Substitutions in a minibinder against a GNAT family N-acetyltransferase

A phenylalanine on a helix, next to the exposed edge of an N-terminal strand, marks the binding site on this GNAT family N-acetyltransferase from Pseudomonadota. All structures and binding outcomes here are computed, not measured.

Target: MQYLIDELSAEFNKKSFKSTSAELTNYFARLVSQDIKRNLAKCYVLATEDKNVIGYYTLSSSAIPINVLPAKIYQKLRYNLFPVALIGRLAIDENHQGKGLGSVLLFDAIERVKKNSLGTAAIVVTAKDDNAQQFYEHFGFRAFEEKINGRTMLFYPLSTVFNVLNQ

Starting 82-residue binder: DEARRIALELAEALVAGDAERAEALVKRLEAEFRPPFRFPSKKKRKRFVEIMNVGGYSIVLYIIVEGGQVSVYPIDVRRLDQ

Structure prediction before any mutation:
Amino acid sequence: MQYLIDELSAEFNKKSFKSTSAELTNYFARLVSQDIKRNLAKCYVLATEDKNVIGYYTLSSSAIPINVLPAKIYQKLRYNLFPVALIGRLAIDENHQGKGLGSVLLFDAIERVKKNSLGTAAIVVTAKDDNAQQFYEHFGFRAFEEKINGRTMLFYPLSTVFNVLNQ
Amino acid sequence: DEARRIALELAEALVAGDAERAEALVKRLEAEFRPPFRFPSKKKRKRFVEIMNVGGYSIVLYIIVEGGQVSVYPIDVRRLDQ
Repeated sequence: MQYLIDELSAEFNKKSFKSTSAELTNYFARLVSQDIKRNLAKCYVLATEDKNVIGYYTLSSSAIPINVLPAKIYQKLRYNLFPVALIGRLAIDENHQGKGLGSVLLFDAIERVKKNSLGTAAIVVTAKDDNAQQFYEHFGFRAFEEKINGRTMLFYPLSTVFNVLNQ
Repeated sequence: DEARRIALELAEALVAGDAERAEALVKRLEAEFRPPFRFPSKKKRKRFVEIMNVGGYSIVLYIIVEGGQVSVYPIDVRRLDQ
């Protein structure tokens, strides 16, 4: 079984996509195009050979206040805002789950951030529940202690400044 | 075929945690995939996902094709008959 991953464009059929989350389904169907047009996010899709979308994620540049990090990190840095990439949303079609495709999209996002032309110290996500948190932690994401709107925020370190956290 | 044989050995090495053998098998698999991933597109880099069911394993491969070169990254492996 073969799929492609590419930036969302008019060649892809968005209409068949349905995740188990109504919020993520509605975002892709109704909201993502405006975010792209306004340059607030890029959207990458996982698609069949017939260009039917079966998964997507969004990627945006972002920053986090340095004081949400442990002091032993920010005491060595000259930054007030820590440059990060945000995976704002990640979803797999409800009929394509259980095949490791969410892991593929996450790997694709990490590889794209590693090769981008911007200084990016970490990738950040929010987890809606414990299952999502366990998924990200399996990939090497680490949770912040703070929650955002009742959701755990996690980061994937890209900079060696985080090595002090490994002891 | 040869790609499926290599993919089975790769799945076994990954489950066993044999990183050195897995790395060698990935390189063999990259050479095996070279011709089938050529495209008429003018894009310099293409990204694909292949799910292979071999010998009771499911293996998920993330594939980059750039400038005639193929890079293969095993993302997930699992036993199917559980």

Target residues are labelled as such, and all others belong to the binder. Initially, R47, V49 and I51 in the binder's first strand pair with the backbone of target I5, Y3 and M1, while its second and third strands cover the helix bearing target F107. Each round modifies the incumbent, the best design so far.

Round 1. R45Q replaces a loop arginine near the like charge of target K115. Y62F removes a second-strand hydroxyl that hydrogen-bonds to target D108. For this binder, the pair is predicted to hinder binding and is dropped. F62 keeps the ring's contacts and adds target V104, but losing the hydrogen bond may outweigh any relief of repulsion.

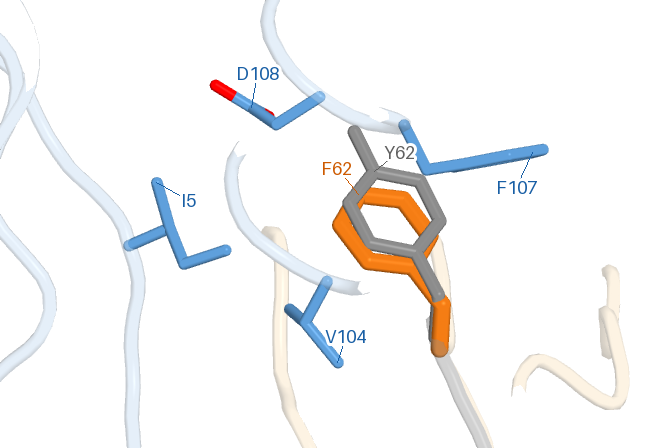
Y62F beside target I5, V104, F107 and D108, with the old side chain gray, the new one orange and target residues blue. Here and below, any dashes link polar atoms that lie close in one sampled model; the text follows the consensus of the predictions, so the two can differ.

Round 2. A3I alters a helix position with no steady target contact, and F37Y a loop residue that grazes target Q2. Carrying both, the modelled complex appears more stable than the incumbent, and both are kept. Y37 hydrogen-bonds to target Q2, P40 meets target Q2 and E49, and K43 forms a salt bridge with target E11. A better-seated loop may be responsible, although an indirect effect of I3 cannot be excluded.

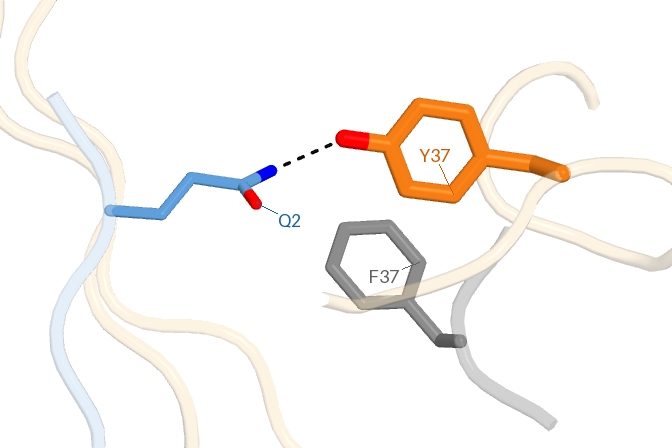
F37Y beside target Q2, with the old binder laid onto the new pose.

Round 3. P40H, V49M, Y73W and D76H come together. P40 touches target Q2 and E49, and V49 nestles among target Y3, I5, L46 and V104. On the third strand, Y73 meets target F107 and D76 meets target G100. This binder is predicted to stick worse than the incumbent and is discarded. H40 disengages, M49 trades target I5 for target L101, and loop salt bridges to target D6 and E11 disappear. Any of these losses could contribute.

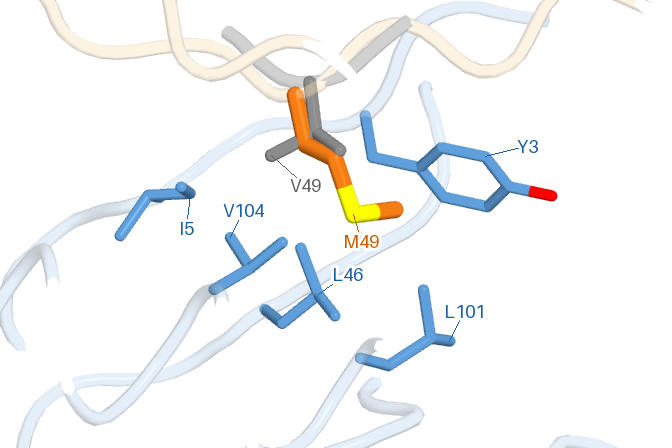
V49M among target Y3, I5, L46, L101 and V104.

Round 4. S41D in the loop and M52F in the first strand replace residues without steady target contacts. Per the model, binding moves upward, and both join the incumbent. D41 forms a salt bridge with target K51, and the R38 backbone hydrogen-bonds to target Q2. These gains plausibly offset the costs at target E11, which lies near D41's like charge and loses its bridge to K43. F52 stays off the interface.

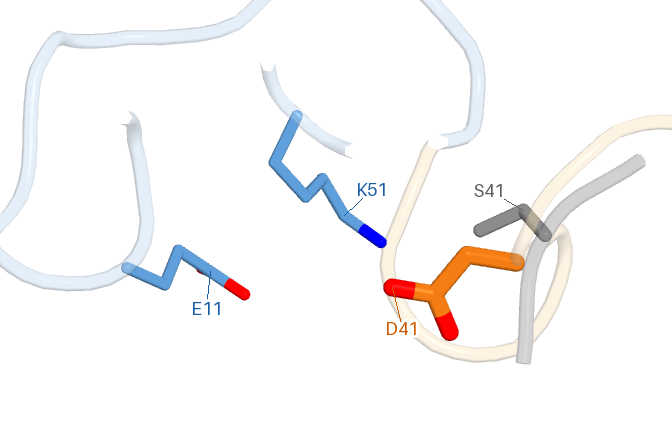
S41D with target E11 and K51.

Round 5. The substitutions are D1S, P40L, N53D and V60T. P40 touches target Q2 and E49, second-strand V60 grazes target K99 and V104, and the others lack steady contacts. In prediction, the variant looks like a better binder and becomes the incumbent. L40 adds contact with target Y3 and a backbone hydrogen bond to target Q2, while Y37 loses its own bond there. Target K99 gains a salt bridge from D53, a hydrogen bond from S58 and another to its backbone from T60. The snugger loop and the polar partners for this lysine may both help.

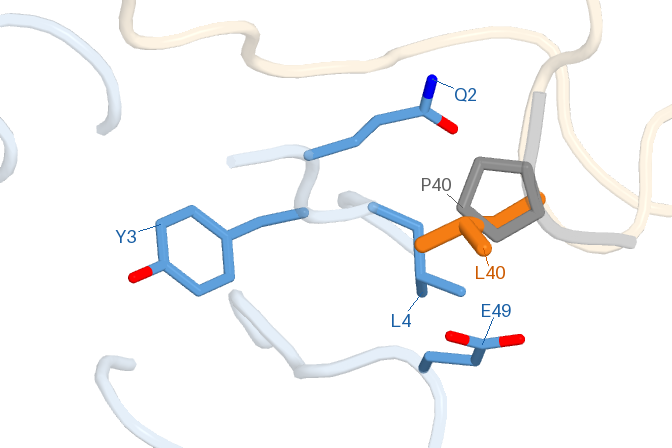
P40L with target Q2, Y3, L4 and E49.

Round 6. V49T and I51Y alter the first strand, where V49 occupies its hydrophobic patch and I51 rests against target Y3 and K99. The model suggests that the pair disfavors complex formation, so it is dropped. Backbone pairing survives, but T49 loses target I5 and L46, Y51 loses target Y3, and D53 and S58 release target K99. Threonine's hydroxyl probably suits the nonpolar patch poorly.

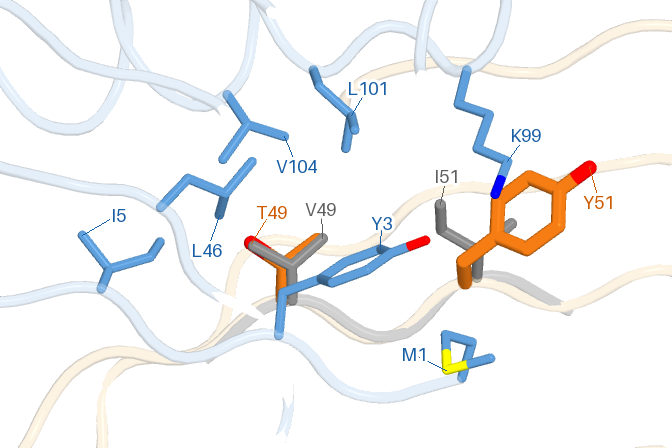
V49T and I51Y with target M1, Y3, I5, L46, K99, L101 and V104.

Round 7. K44H, R47N, Y62R and D76Q are combined. K44 skims target D6 and E11, and D76 touches target K99 and G100. R47 and Y62 lie against target I5 and engage target D108, by salt bridge and hydrogen bond respectively. The set is predicted to hinder binding greatly and is discarded. N47 retains only backbone pairing, while R62 bridges to target E111. Abandoning target D108 and the packing around target I5 probably outweighs that bridge and Q76's new hydrogen bonds.

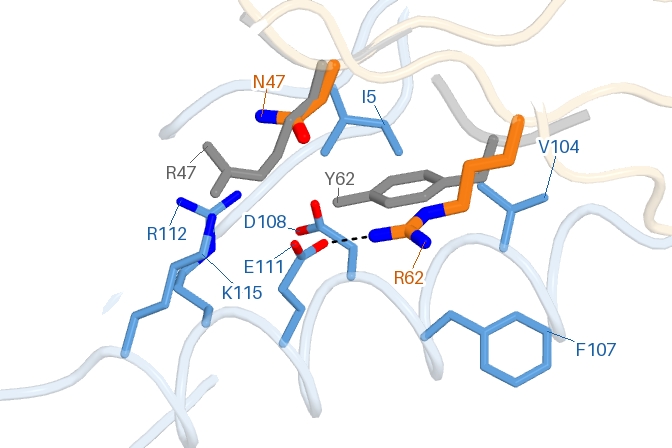
R47N and Y62R with target I5, V104, F107, D108, E111, R112 and K115.

Round 8. L40I reshapes the leucine touching target Q2, Y3 and E49. R47M removes a charge paired with target D108 but close to target R112 and K115. The modelled complex appears less stable than the incumbent, which stands. I40 loses steady contact, and M47 keeps only backbone pairing. Branching near the backbone may unseat the loop, and the arginine's attraction may be worth its repulsion.

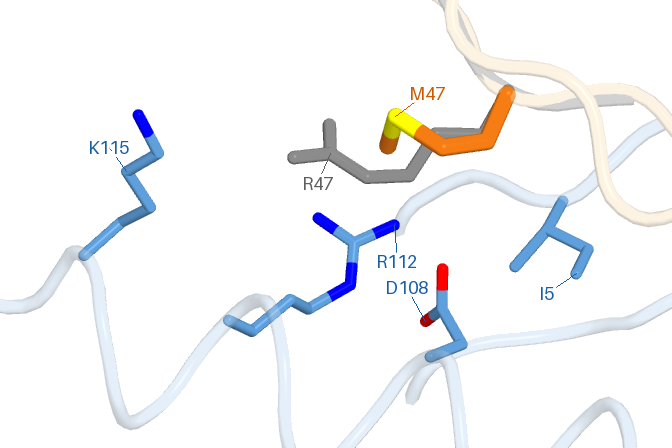
R47M with target I5, D108, R112 and K115.

Round 9. R47P, F48L, V49I and L80S affect, respectively, the bridge to target D108, a contact with target L4, the hydrophobic patch and a glancing contact with target K99. This binder is expected to stick worse than the incumbent and is set aside. The strands still pair, and R45 takes over the bridge. However, L48 shifts to target Q2, I49 misses target L46, and R38 and L40 release target Q2, suggesting a poorer fit along strand and loop.

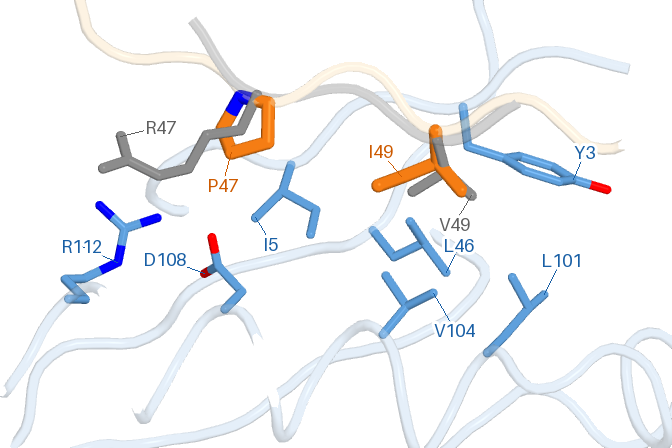
V49I and R47P with target Y3, I5, L46, L101, V104, D108 and R112.

Round 10. F48W and Y73F exchange the aromatic rings resting on target L4 and F107, respectively. Computed binding moves sharply downward, and neither is kept. F73 still meets target F107, but W48 leaves target L4, and R38 and L40 detach from target Q2. The bulkier indole may fit badly, though the missing hydroxyl at position 73 could also matter.

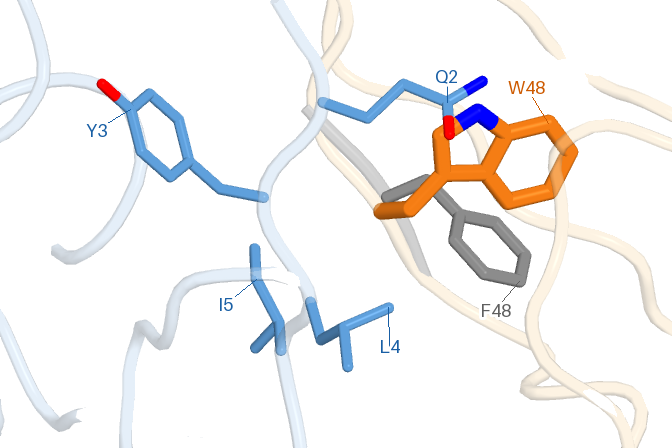
F48W with target Q2, Y3, L4 and I5.

Round 11. Y37F, R47F, I51Y and Y62E are introduced. Y37 brushes target Q2, I51 touches target Y3 and K99, and R47 and Y62 hold target D108. In the model, the variant looks like a far worse binder and is dropped. No reliable arrangement of the complex emerges, so contacts cannot explain the result. Chemically, E62 could repel target D108 just as the arginine's countercharge is removed.

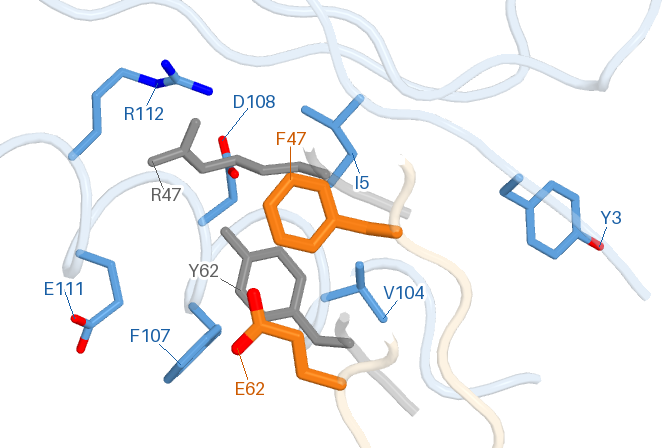
R47F and Y62E with target Y3, I5, V104, F107, D108, E111 and R112.

Round 12. The substitutions are Y37Q, V49L, E50L and Y62I. Y37 grazes target Q2 and E50 hydrogen-bonds to it, V49 fills the hydrophobic patch, and Y62 covers target I5, F107 and D108. The set is predicted to strongly disfavor complex formation and is discarded. The binder's placement is too uncertain to assign contacts, although L50 and I62 cannot supply their predecessors' side-chain hydrogen bonds.

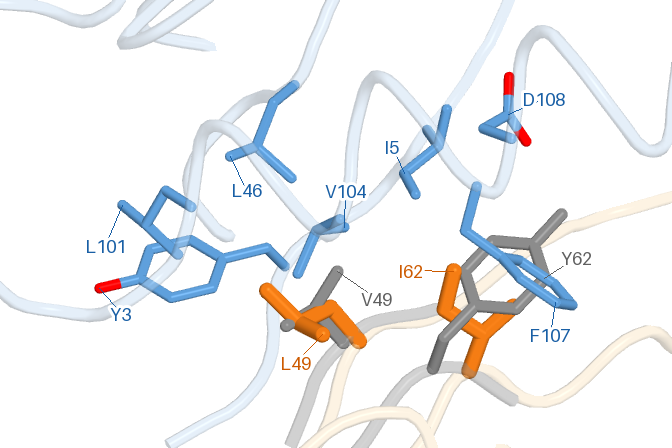
V49L and Y62I with target Y3, I5, L46, L101, V104, F107 and D108.

Round 13. F39H and R45P alter the loop, where F39 touches target Q2 and R45 lies against target L4 while bridging to target D6 and E11. For this binder, the pair hinders predicted binding and is dropped. Neither new residue holds a contact, and R38 and L40 let go of target Q2. A new bridge from K44 to target D6 apparently does not compensate.

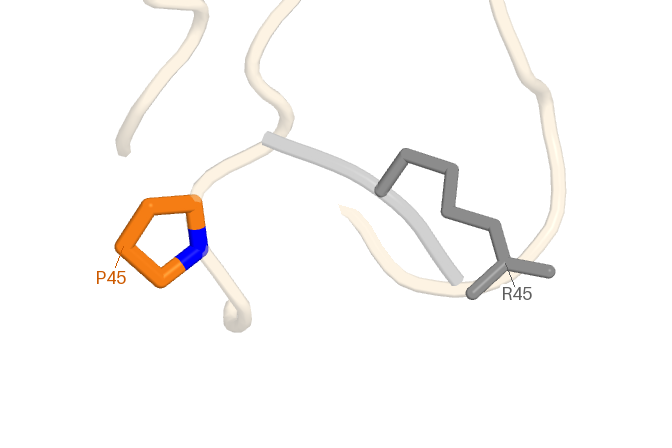
R45P, with the old binder laid onto the new pose and no target residue near enough to draw.

Round 14. F39I and F48L replace the rings touching target Q2 and L4, respectively, with smaller aliphatic groups. The computed complex appears less stable than the incumbent, which is retained. L48 still reaches target L4, but I39 only skims target Q2, and R45 lies less closely against target D6. Reduced contact area is a plausible cause.

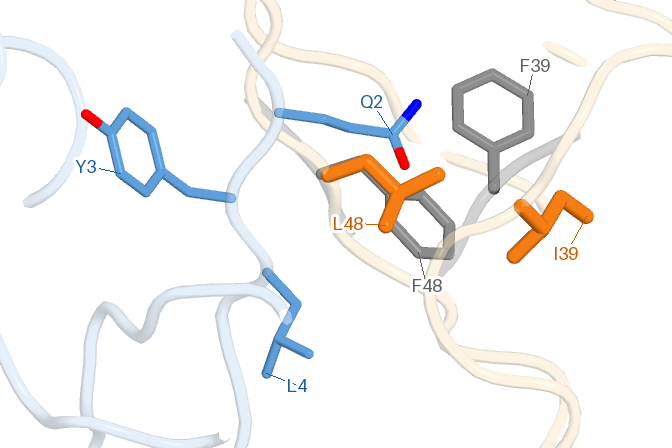
F48L and F39I with target Q2, Y3 and L4.

Round 15. Y37E replaces a ring that brushes target Q2, and V49I enlarges the valine among target Y3, I5, L46 and V104. The binder bearing both is predicted to stick worse than the incumbent and is set aside. E37 makes no lasting contact. As in round 9, I49 loses target L46 while R38 and L40 lose target Q2, hinting that even an extra methyl group disturbs the fit.

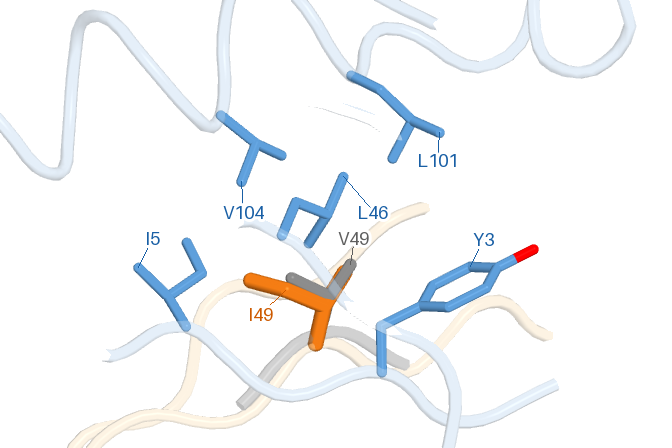
V49I among target Y3, I5, L46, L101 and V104.

Round 16. E50D shortens the side chain hydrogen-bonded to target Q2, and T60G removes the one bonded to the backbone of target K99. Per the model, binding moves steeply downward, and the incumbent stays. D50 keeps its hydrogen bond, but G60 makes no steady contact, and R38 and L40 release target Q2. Glycine may also loosen the second strand.

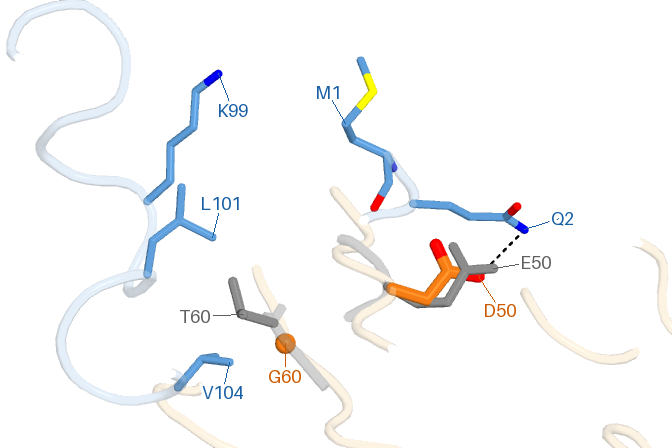
E50D and T60G with target M1, Q2, K99, L101 and V104.

Round 17. E50D, beside target Q2, now accompanies Y73R, which replaces a ring against target F107. In prediction, the variant looks like a worse binder and is dropped. Both new residues keep those partners, but R38 loses target Q2, L40 loses target Y3, and D53 loses target K99. The loop loses contacts in both E50D variants, so the shorter side chain may act indirectly, though it is never tested alone.

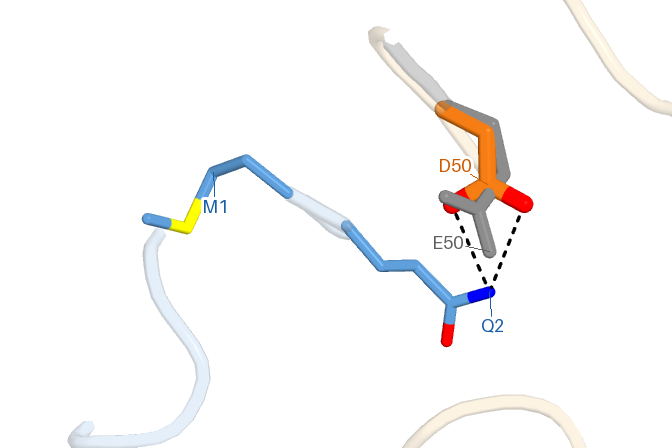
E50D with target M1 and Q2.

The best design overall comes from round 5 and carries D1S, A3I, F37Y, P40L, S41D, M52F, N53D and V60T. It is predicted to bind far better than the start, with a confidently modelled interface.

Final binder: SEIRRIALELAEALVAGDAERAEALVKRLEAEFRPPYRFLDKKKRKRFVEIFDVGGYSITLYIIVEGGQVSVYPIDVRRLDQ

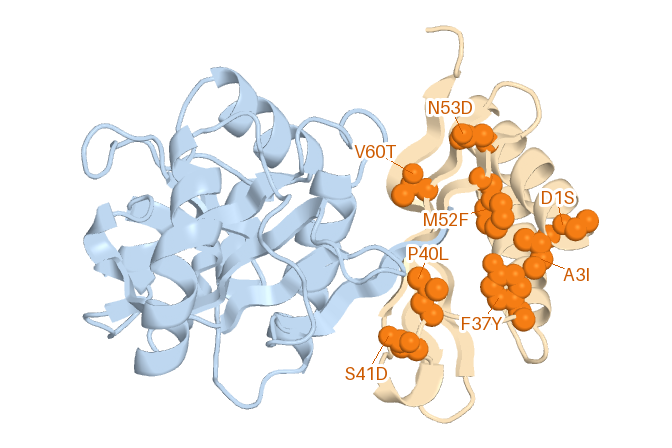
The final complex, with the target pale blue, the binder pale orange and side chains that differ from the start as orange spheres.

The predictions favor a binder strand that pairs with target M1, Y3 and I5 and carries closely fitting side chains: arginine at 47 for target D108, phenylalanine at 48 for target L4, compact valine at 49 for the hydrophobic patch, glutamate at 50 for target Q2, and isoleucine at 51. Over the target helix, they favor tyrosine at 62, whose ring meets target F107 and whose hydroxyl reaches target D108, with Y73 and I75 adding nonpolar cover.

The predicted gains coincide with new contacts at the flanks, where L40 seats the loop against target Q2 and Y3, acidic D41 meets target K51, and D53 and T60 give target K99 charged and polar partners. The predictions argue against stripping target D108 of its partners, placing larger or polar residues at 49, and unseating the loop. Tryptophan at 48 and glycine at 60 each accompany a large predicted loss. Because every round combines substitutions, these preferences at single positions remain inferences.